Designing a minibinder for ribosomal protein eL18

The target is the archaeal large ribosomal subunit protein eL18.

Target sequence: MKTNPQLNQLIKILKEKAYQEQTPLWKDLARRLEKPTRNQAEVNISRINRHTSEDEIVLVPGKVLGSGSLDHKVQVAALDFSKQAEEKIKSAGGKCLDINLLMEENPQGSRIRIIE

Starting binder sequence: NIIIRILKIAIRIVKMTSRMVFSMLMELEEEHERHHHHHDEELEEEMEMLRMMHRMLGAMQRMLRRLLRAAEQ

In silico complex, binder last:
Amino acid sequence: MKTNPQLNQLIKILKEKAYQEQTPLWKDLARRLEKPTRNQAEVNISRINRHTSEDEIVLVPGKVLGSGSLDHKVQVAALDFSKQAEEKIKSAGGKCLDINLLMEENPQGSRIRIIE
Amino acid sequence: NIIIRILKIAIRIVKMTSRMVFSMLMELEEEHERHHHHHDEELEEEMEMLRMMHRMLGAMQRMLRRLLRAAEQ
């Protein structure tokens, strides 16, 4: 999960986009990702299942873990996914997204929720 | 598809230009904070022009990505 140069580049890009679009989401995400690696989020599939509905987009400022089950389609962006988490998301019809790509496709951060 | 290729190139150019403008803006804002005793109206006008350019580049990128999504359908 710790990728010092890549994480620092992502944080920088998020801050620029937050400034450019004046959107609190990317600034909030950048601040959460500046935390030490041991304090970054670790979110299980079950938590995503409980807090999302079909076709929602979820942002995890950390790693998604595979415990639990997912009964609906969601798109999840995170720093990392366990193999089991990735499989469960894809099996439910969803997608595992790169945070940078999500930001480029949805720069104003519309309809995106942070879960940690 | 040539339209898709053109749109992808345009988006790349806009992203690079936006990053350059942001870098220039951040350097000017840092300089402005250091020289509080001397307020330069020309510097402040340049900074405001760069902020406007940066916002316009963001809007252009959003428009280009909408066009790209439509072309890929």

Every verdict on binding here comes from assessing a predicted structure, so structures and outcomes alike are computed, not measured.

1. The binder's F22 rests against target E16 and Y19, and its E29 hydrogen-bonds to that tyrosine. Binder H54 hydrogen-bonds to target E16 and Q20, and binder R65 forms a salt bridge with target E104. What is your best estimate: do F to E at position 22, E to N at 29, H to Y at 54 and R to S at 65 strengthen, weaken or preserve binding? They weaken it greatly, by this prediction. The design has no reliable placement on the target, perhaps because so much of the interface changes at once. The starting binder remains the parent sequence, on which new substitutions are made.

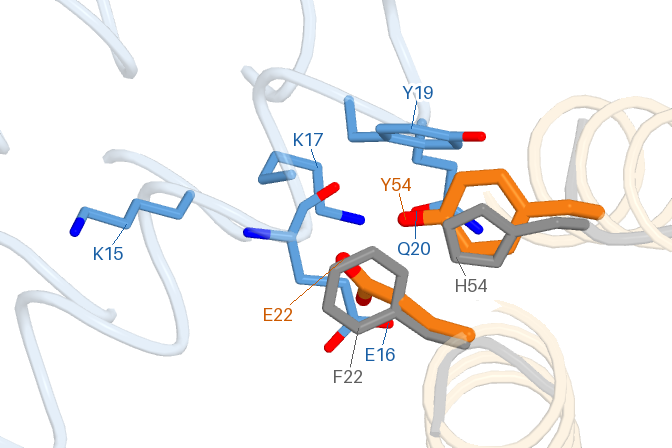
H to Y at 54 and F to E at 22, overlaid on the parent's pose near target E16, Y19 and Q20, with old side chains gray, new ones orange and target residues blue. Only one of the repeated predictions is pictured each time, with dashes for its possible hydrogen bonds; the text goes by what most predictions agree on, which may be fewer bonds.

2. Binder S18 hydrogen-bonds to target E16 and Q20, beside the binder's F22. Binder R65 pairs with target E104, while binder R69 grazes target E105. Where does a design with S to E at position 18, F to M at 22, R to P at 65 and R to S at 69 stand relative to the parent sequence? Far behind it in predicted binding. Glutamate may repel target E16, and proline may distort the binder's second helix, but neither effect is isolated.

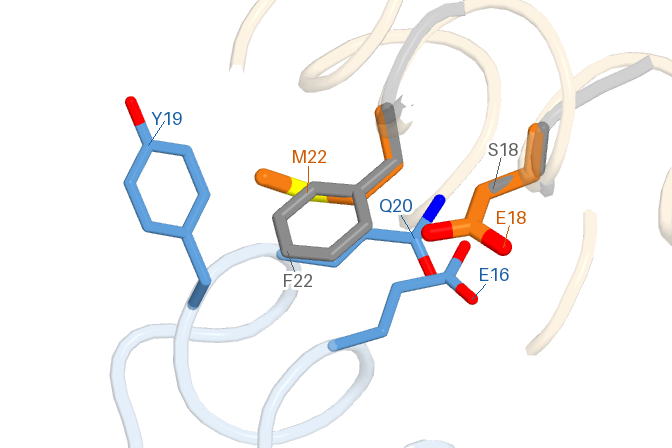
F to M at 22 and S to E at 18, overlaid near target E16, Y19 and Q20.

3. Binder R19 only brushes target E16. Does R to N at position 19 leave binding unchanged? No, predicted binding falls sharply. So faint a contact does not explain the loss, though a short, neutral asparagine may offer the acidic E16 too little to interact with.

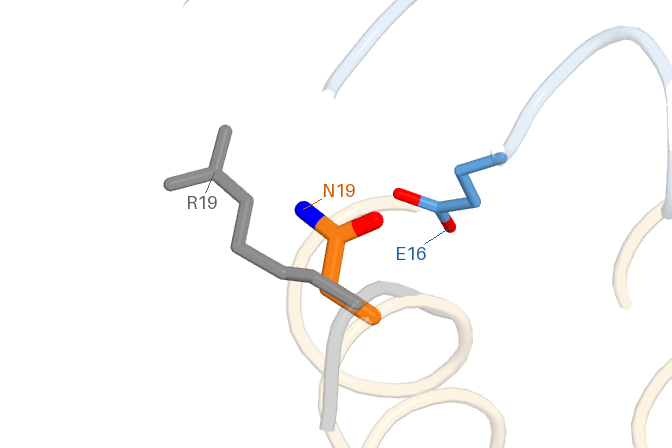
R to N at 19, overlaid beside target E16.

4. Binder R19 lies near target E16, and binder Q61 hydrogen-bonds to target K17. The binder's R62 and R65 form salt bridges with target E21 and E104, respectively. With R to Y at position 19, Q to Y at 61, R to N at 62 and R to H at 65, would binding suffer? Yes, it is predicted to suffer badly. Removing positive charges that face the target's glutamates is one plausible cause.

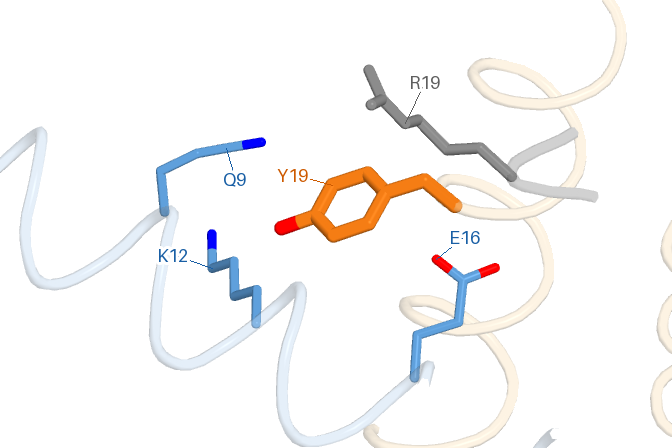
R to Y at 19, with target Q9, K12 and E16.

5. Binder F22, L25 and E29 all meet target Y19, and binder L57 skims target Q20. Would you expect F to N at position 22, L to V at 25, E to M at 29 and L to S at 57 to strengthen, weaken or preserve binding? They weaken it severely, by this estimate. The target tyrosine probably loses both nonpolar cover and a hydrogen-bond partner.

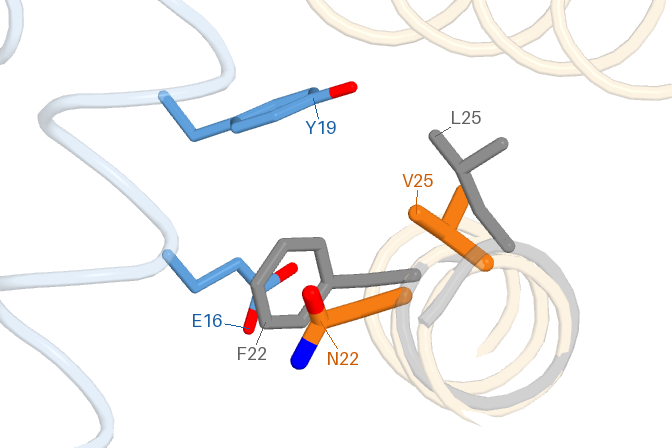
F to N at 22 and L to V at 25, overlaid near target E16 and Y19.

6. Binder L25 leans on target Y19, while binder H54, Q61 and R65 hydrogen-bond to target E16, K17 and E104, respectively. Where do L to F at position 25, H to R at 54, Q to W at 61 and R to H at 65 leave the design? Far behind the parent sequence in computed binding. The larger side chains may crowd the interface, although there is no trustworthy model of the complex to confirm it.

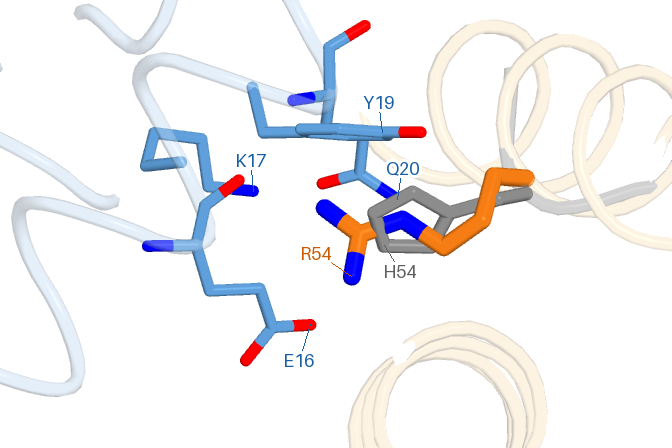
H to R at 54, overlaid near target E16, K17, Y19 and Q20.

7. Binder L25 and E29 contact target Y19, and binder R65 and R69 face target E104 and E105. Is binding unchanged by L to Y at position 25, E to L at 29, R to I at 65 and R to K at 69? No, modelled binding drops steeply. Leucine cannot keep the side-chain hydrogen bond, nor isoleucine the salt bridge, and either loss could contribute.

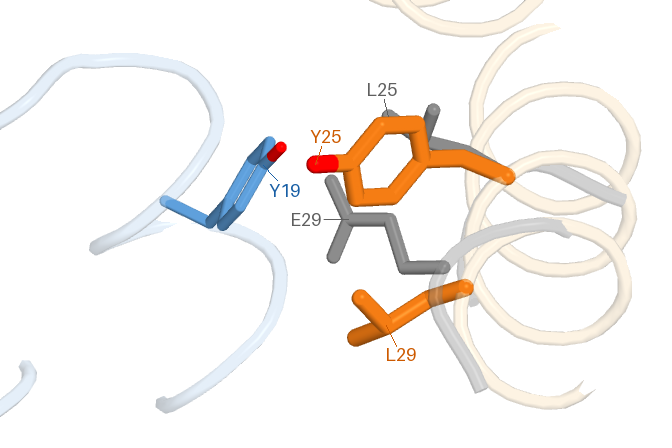
L to Y at 25 and E to L at 29, overlaid beside target Y19.

8. Binder S18 and R19 sit by target E16, binder E29 bonds to target Y19, and binder R65 to target E104. Would binding suffer from S to I at position 18, R to H at 19, E to W at 29 and R to P at 65? Yes, heavily, according to the prediction. Bulky groups replace the hydrogen-bonding serine and glutamate, and proline again interrupts a helix. These are likely liabilities, but no single substitution can be blamed.

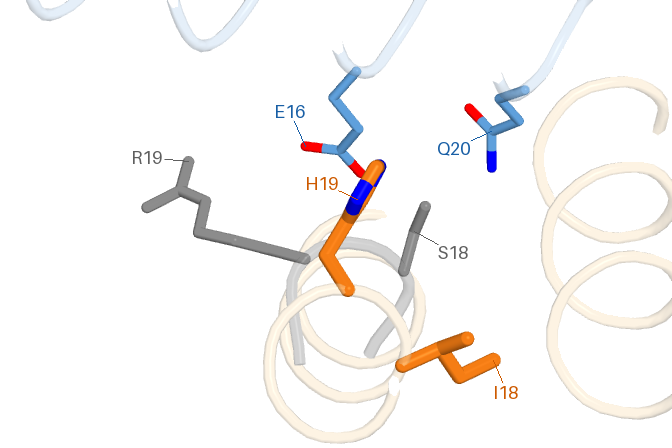
R to H at 19 and S to I at 18, overlaid near target E16 and Q20.

9. G58, in the binder's second helix, makes only glancing contact with target Q20 and E21. By your estimate, does G to R at position 58 strengthen, weaken or preserve binding? It greatly weakens predicted binding. A salt bridge with target E21 looks possible on paper, but glycine may let the helix approach so closely that arginine has no room.

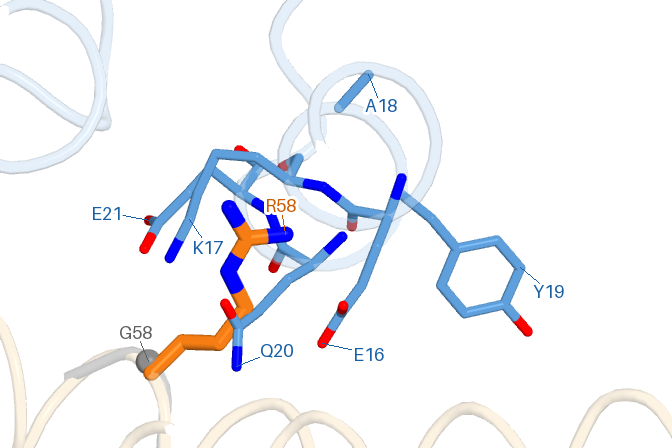
G to R at 58, overlaid near target E16 through E21.

10. Binder R65 lies against target E104, forming a salt bridge and a hydrogen bond to its backbone. Where does R to Y at position 65 stand relative to the parent sequence? About level in predicted binding, so it is not carried forward. Tyrosine still lies against E104 and hydrogen-bonds to it, and binder H54 gains packing against target E16. This suggests that position 65 can do without a positive charge if the side chain keeps contact.

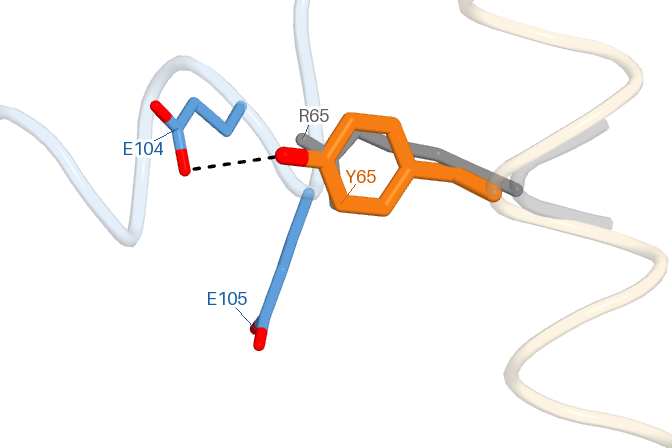
R to Y at 65, with target E104 and E105.

11. Binder R19 and F22 lie by target E16, and binder F22, E29 and R51 meet target Y19, the last two through hydrogen bonds. Do R to M at position 19, F to W at 22, E to D at 29 and R to E at 51 leave binding unchanged? No, computed binding goes far down. The fit around target Y19 may be sensitive to size, and the added negative charge may suit this glutamate-rich site poorly.

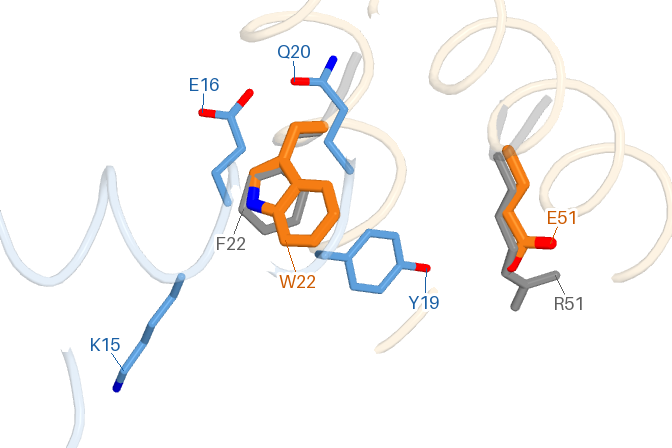
F to W at 22 and R to E at 51, overlaid near target K15, E16, Y19 and Q20.

12. Binder K15 forms a salt bridge with target E104, while binder S18, F22 and H54 gather around target E16, Y19 and Q20. Given K to R at position 15, S to L at 18, F to H at 22 and H to N at 54, would binding suffer? Yes, a large loss is predicted. Position 15 keeps its charge, so the missing serine hydroxyl and the more polar ring at 22 are among the likelier causes.

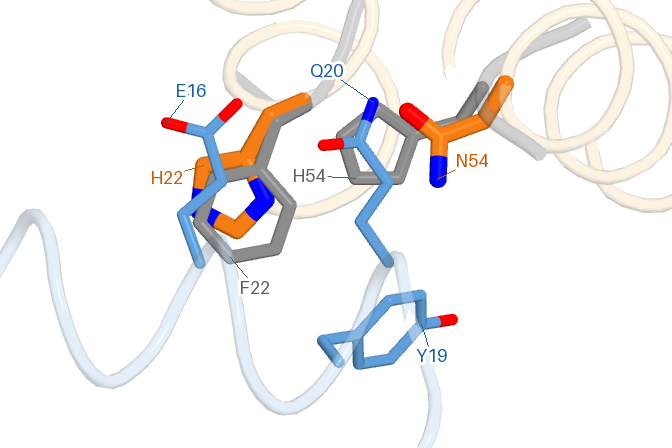
F to H at 22 and H to N at 54, overlaid near target E16, Y19 and Q20.

13. Binder L25 touches target Y19, binder H54 bonds to target E16 and Q20, and binder R55 grazes that glutamine. Binder R62 spans target E21, P107 and Q108. Do you expect L to W at position 25, H to A at 54, R to T at 55 and R to S at 62 to strengthen, weaken or preserve binding? They weaken it greatly, by this estimate. Alanine and serine are probably too short to fill the spaces they inherit, and tryptophan may be too large for its own.

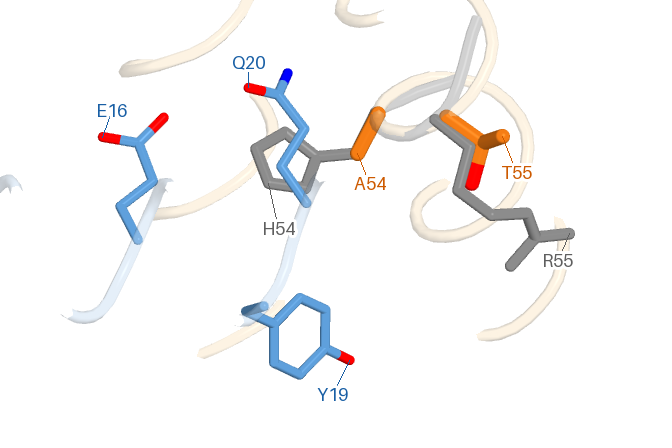
H to A at 54 and R to T at 55, overlaid near target E16, Y19 and Q20.

14. Binder H54 hydrogen-bonds to target E16 and rests against target Q20, with which it also has a backbone hydrogen bond. Where does H to L at position 54 place the design? Ahead in predicted binding, and it becomes the parent sequence. Leucine gives up those bonds and settles against target Y19. Binder R19 gains a backbone hydrogen bond with target E16, binder F22 reaches target K15, and binder R55 meets target Q22, while binder R51 loses its hydrogen bond to target Y19. Nonpolar cover for the tyrosine ring seems to be worth more here than polar bonds that must compete with water.

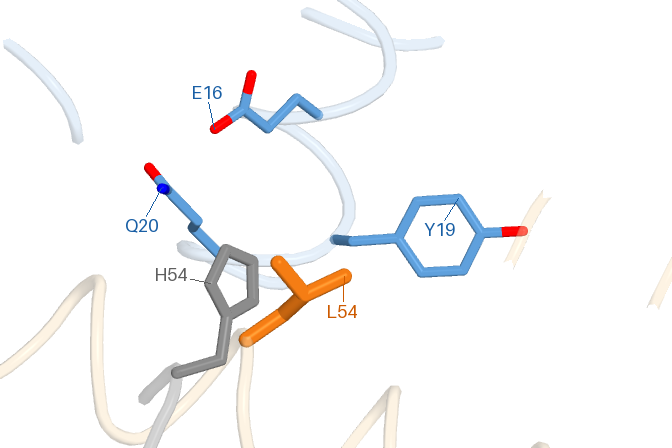
H to L at 54, with target E16, Y19 and Q20.

15. Binder F22, E29, R51 and L54 now all contact target Y19, with F22 also touching target K12, K15 and E16. Is binding unchanged by F to L at position 22, E to Q at 29, R to E at 51 and L to A at 54? No, predicted binding plunges, and the parent sequence stays. The smaller side chains at 22 and 54 plausibly leave the target tyrosine exposed.

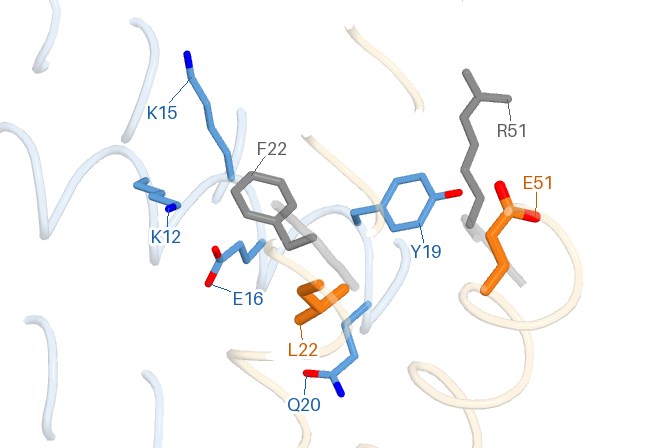
F to L at 22 and R to E at 51, with target K12, K15, E16, Y19 and Q20.

16. Binder R19 has a backbone hydrogen bond with target E16, and binder R65 a salt bridge with target E104. Binder H35 and L50 make no lasting contact with the target. With R to H at position 19, H to N at 35, L to N at 50 and R to F at 65, would binding suffer? No, it is predicted to improve, and all four substitutions enter the parent sequence. Binder H19 keeps the backbone bond and adds a hydrogen bond and packing with target E16. Binder F65 loses the salt bridge but lies across target E104 and E105, while neither asparagine steadily engages the target. The two rings are the likeliest contributors, though neither is tested alone.

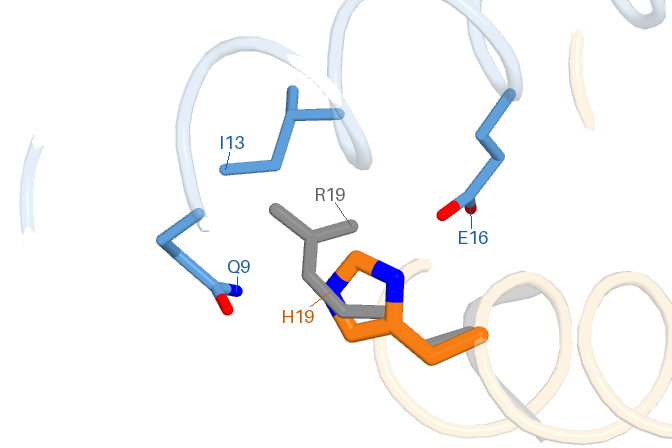
R to H at 19, with target Q9, I13 and E16.

17. Binder F22 nestles among target K12, K15, E16 and Y19. Binder Q61 now only skims target K17 and Q20, and binder K8 and E45 have no regular partner on the target. What is your estimate for K to R at position 8, F to K at 22, E to R at 45 and Q to M at 61: stronger, weaker or preserved binding? Much weaker, by this prediction, so none is kept. A likely reason is that lysine at 22 removes the aromatic ring and puts a positive charge beside the target's own lysines.

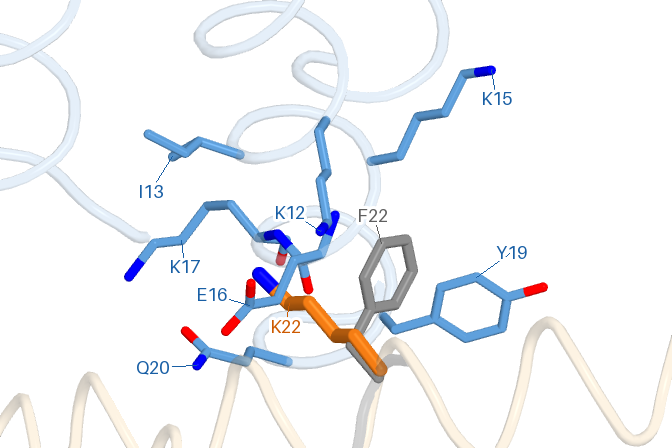
F to K at 22, overlaid near target K12, K15, E16 and Y19.

The best overall is design 16, which carries R to H at position 19, H to N at 35, L to N at 50, H to L at 54 and R to F at 65. Its interface is modelled with confidence, and its predicted binding is far better than that of the starting binder.

Final binder sequence: NIIIRILKIAIRIVKMTSHMVFSMLMELEEEHERNHHHHDEELEEEMEMNRMMLRMLGAMQRMLFRLLRAAEQ

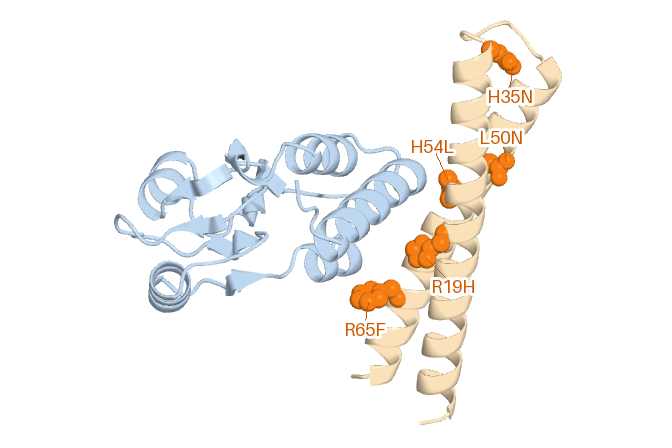
The whole final complex, with the target pale blue, the binder pale orange and the side chains that differ from the start as orange spheres.

The predictions favor a binder that surrounds target Y19 with nonpolar surface. Binder F22, L25, M26 and L54 supply it, with R51 alongside and E29 providing a hydrogen bond. Leucine at 54 has the clearest support, since it improves predicted binding on its own. Every design that replaces F22 fares far worse, though always with other substitutions present. Nearby, the favored side chains are polar: binder S18 hydrogen-bonds to target E16 and Q20, and binder H19 both bonds to and rests against that glutamate.

The target's other glutamates at this site are met by positive charges, with binder K15 at target E104, binder R62 at target E21 and binder R69 at target E105. Binder position 65 appears to need a large side chain that covers target E104, and an aromatic ring can serve in place of arginine. The predictions disfavor asparagine at binder position 19 and arginine in place of G58. Less directly, they argue against proline in the second helix and against small or polar replacements for the nonpolar residues around target Y19.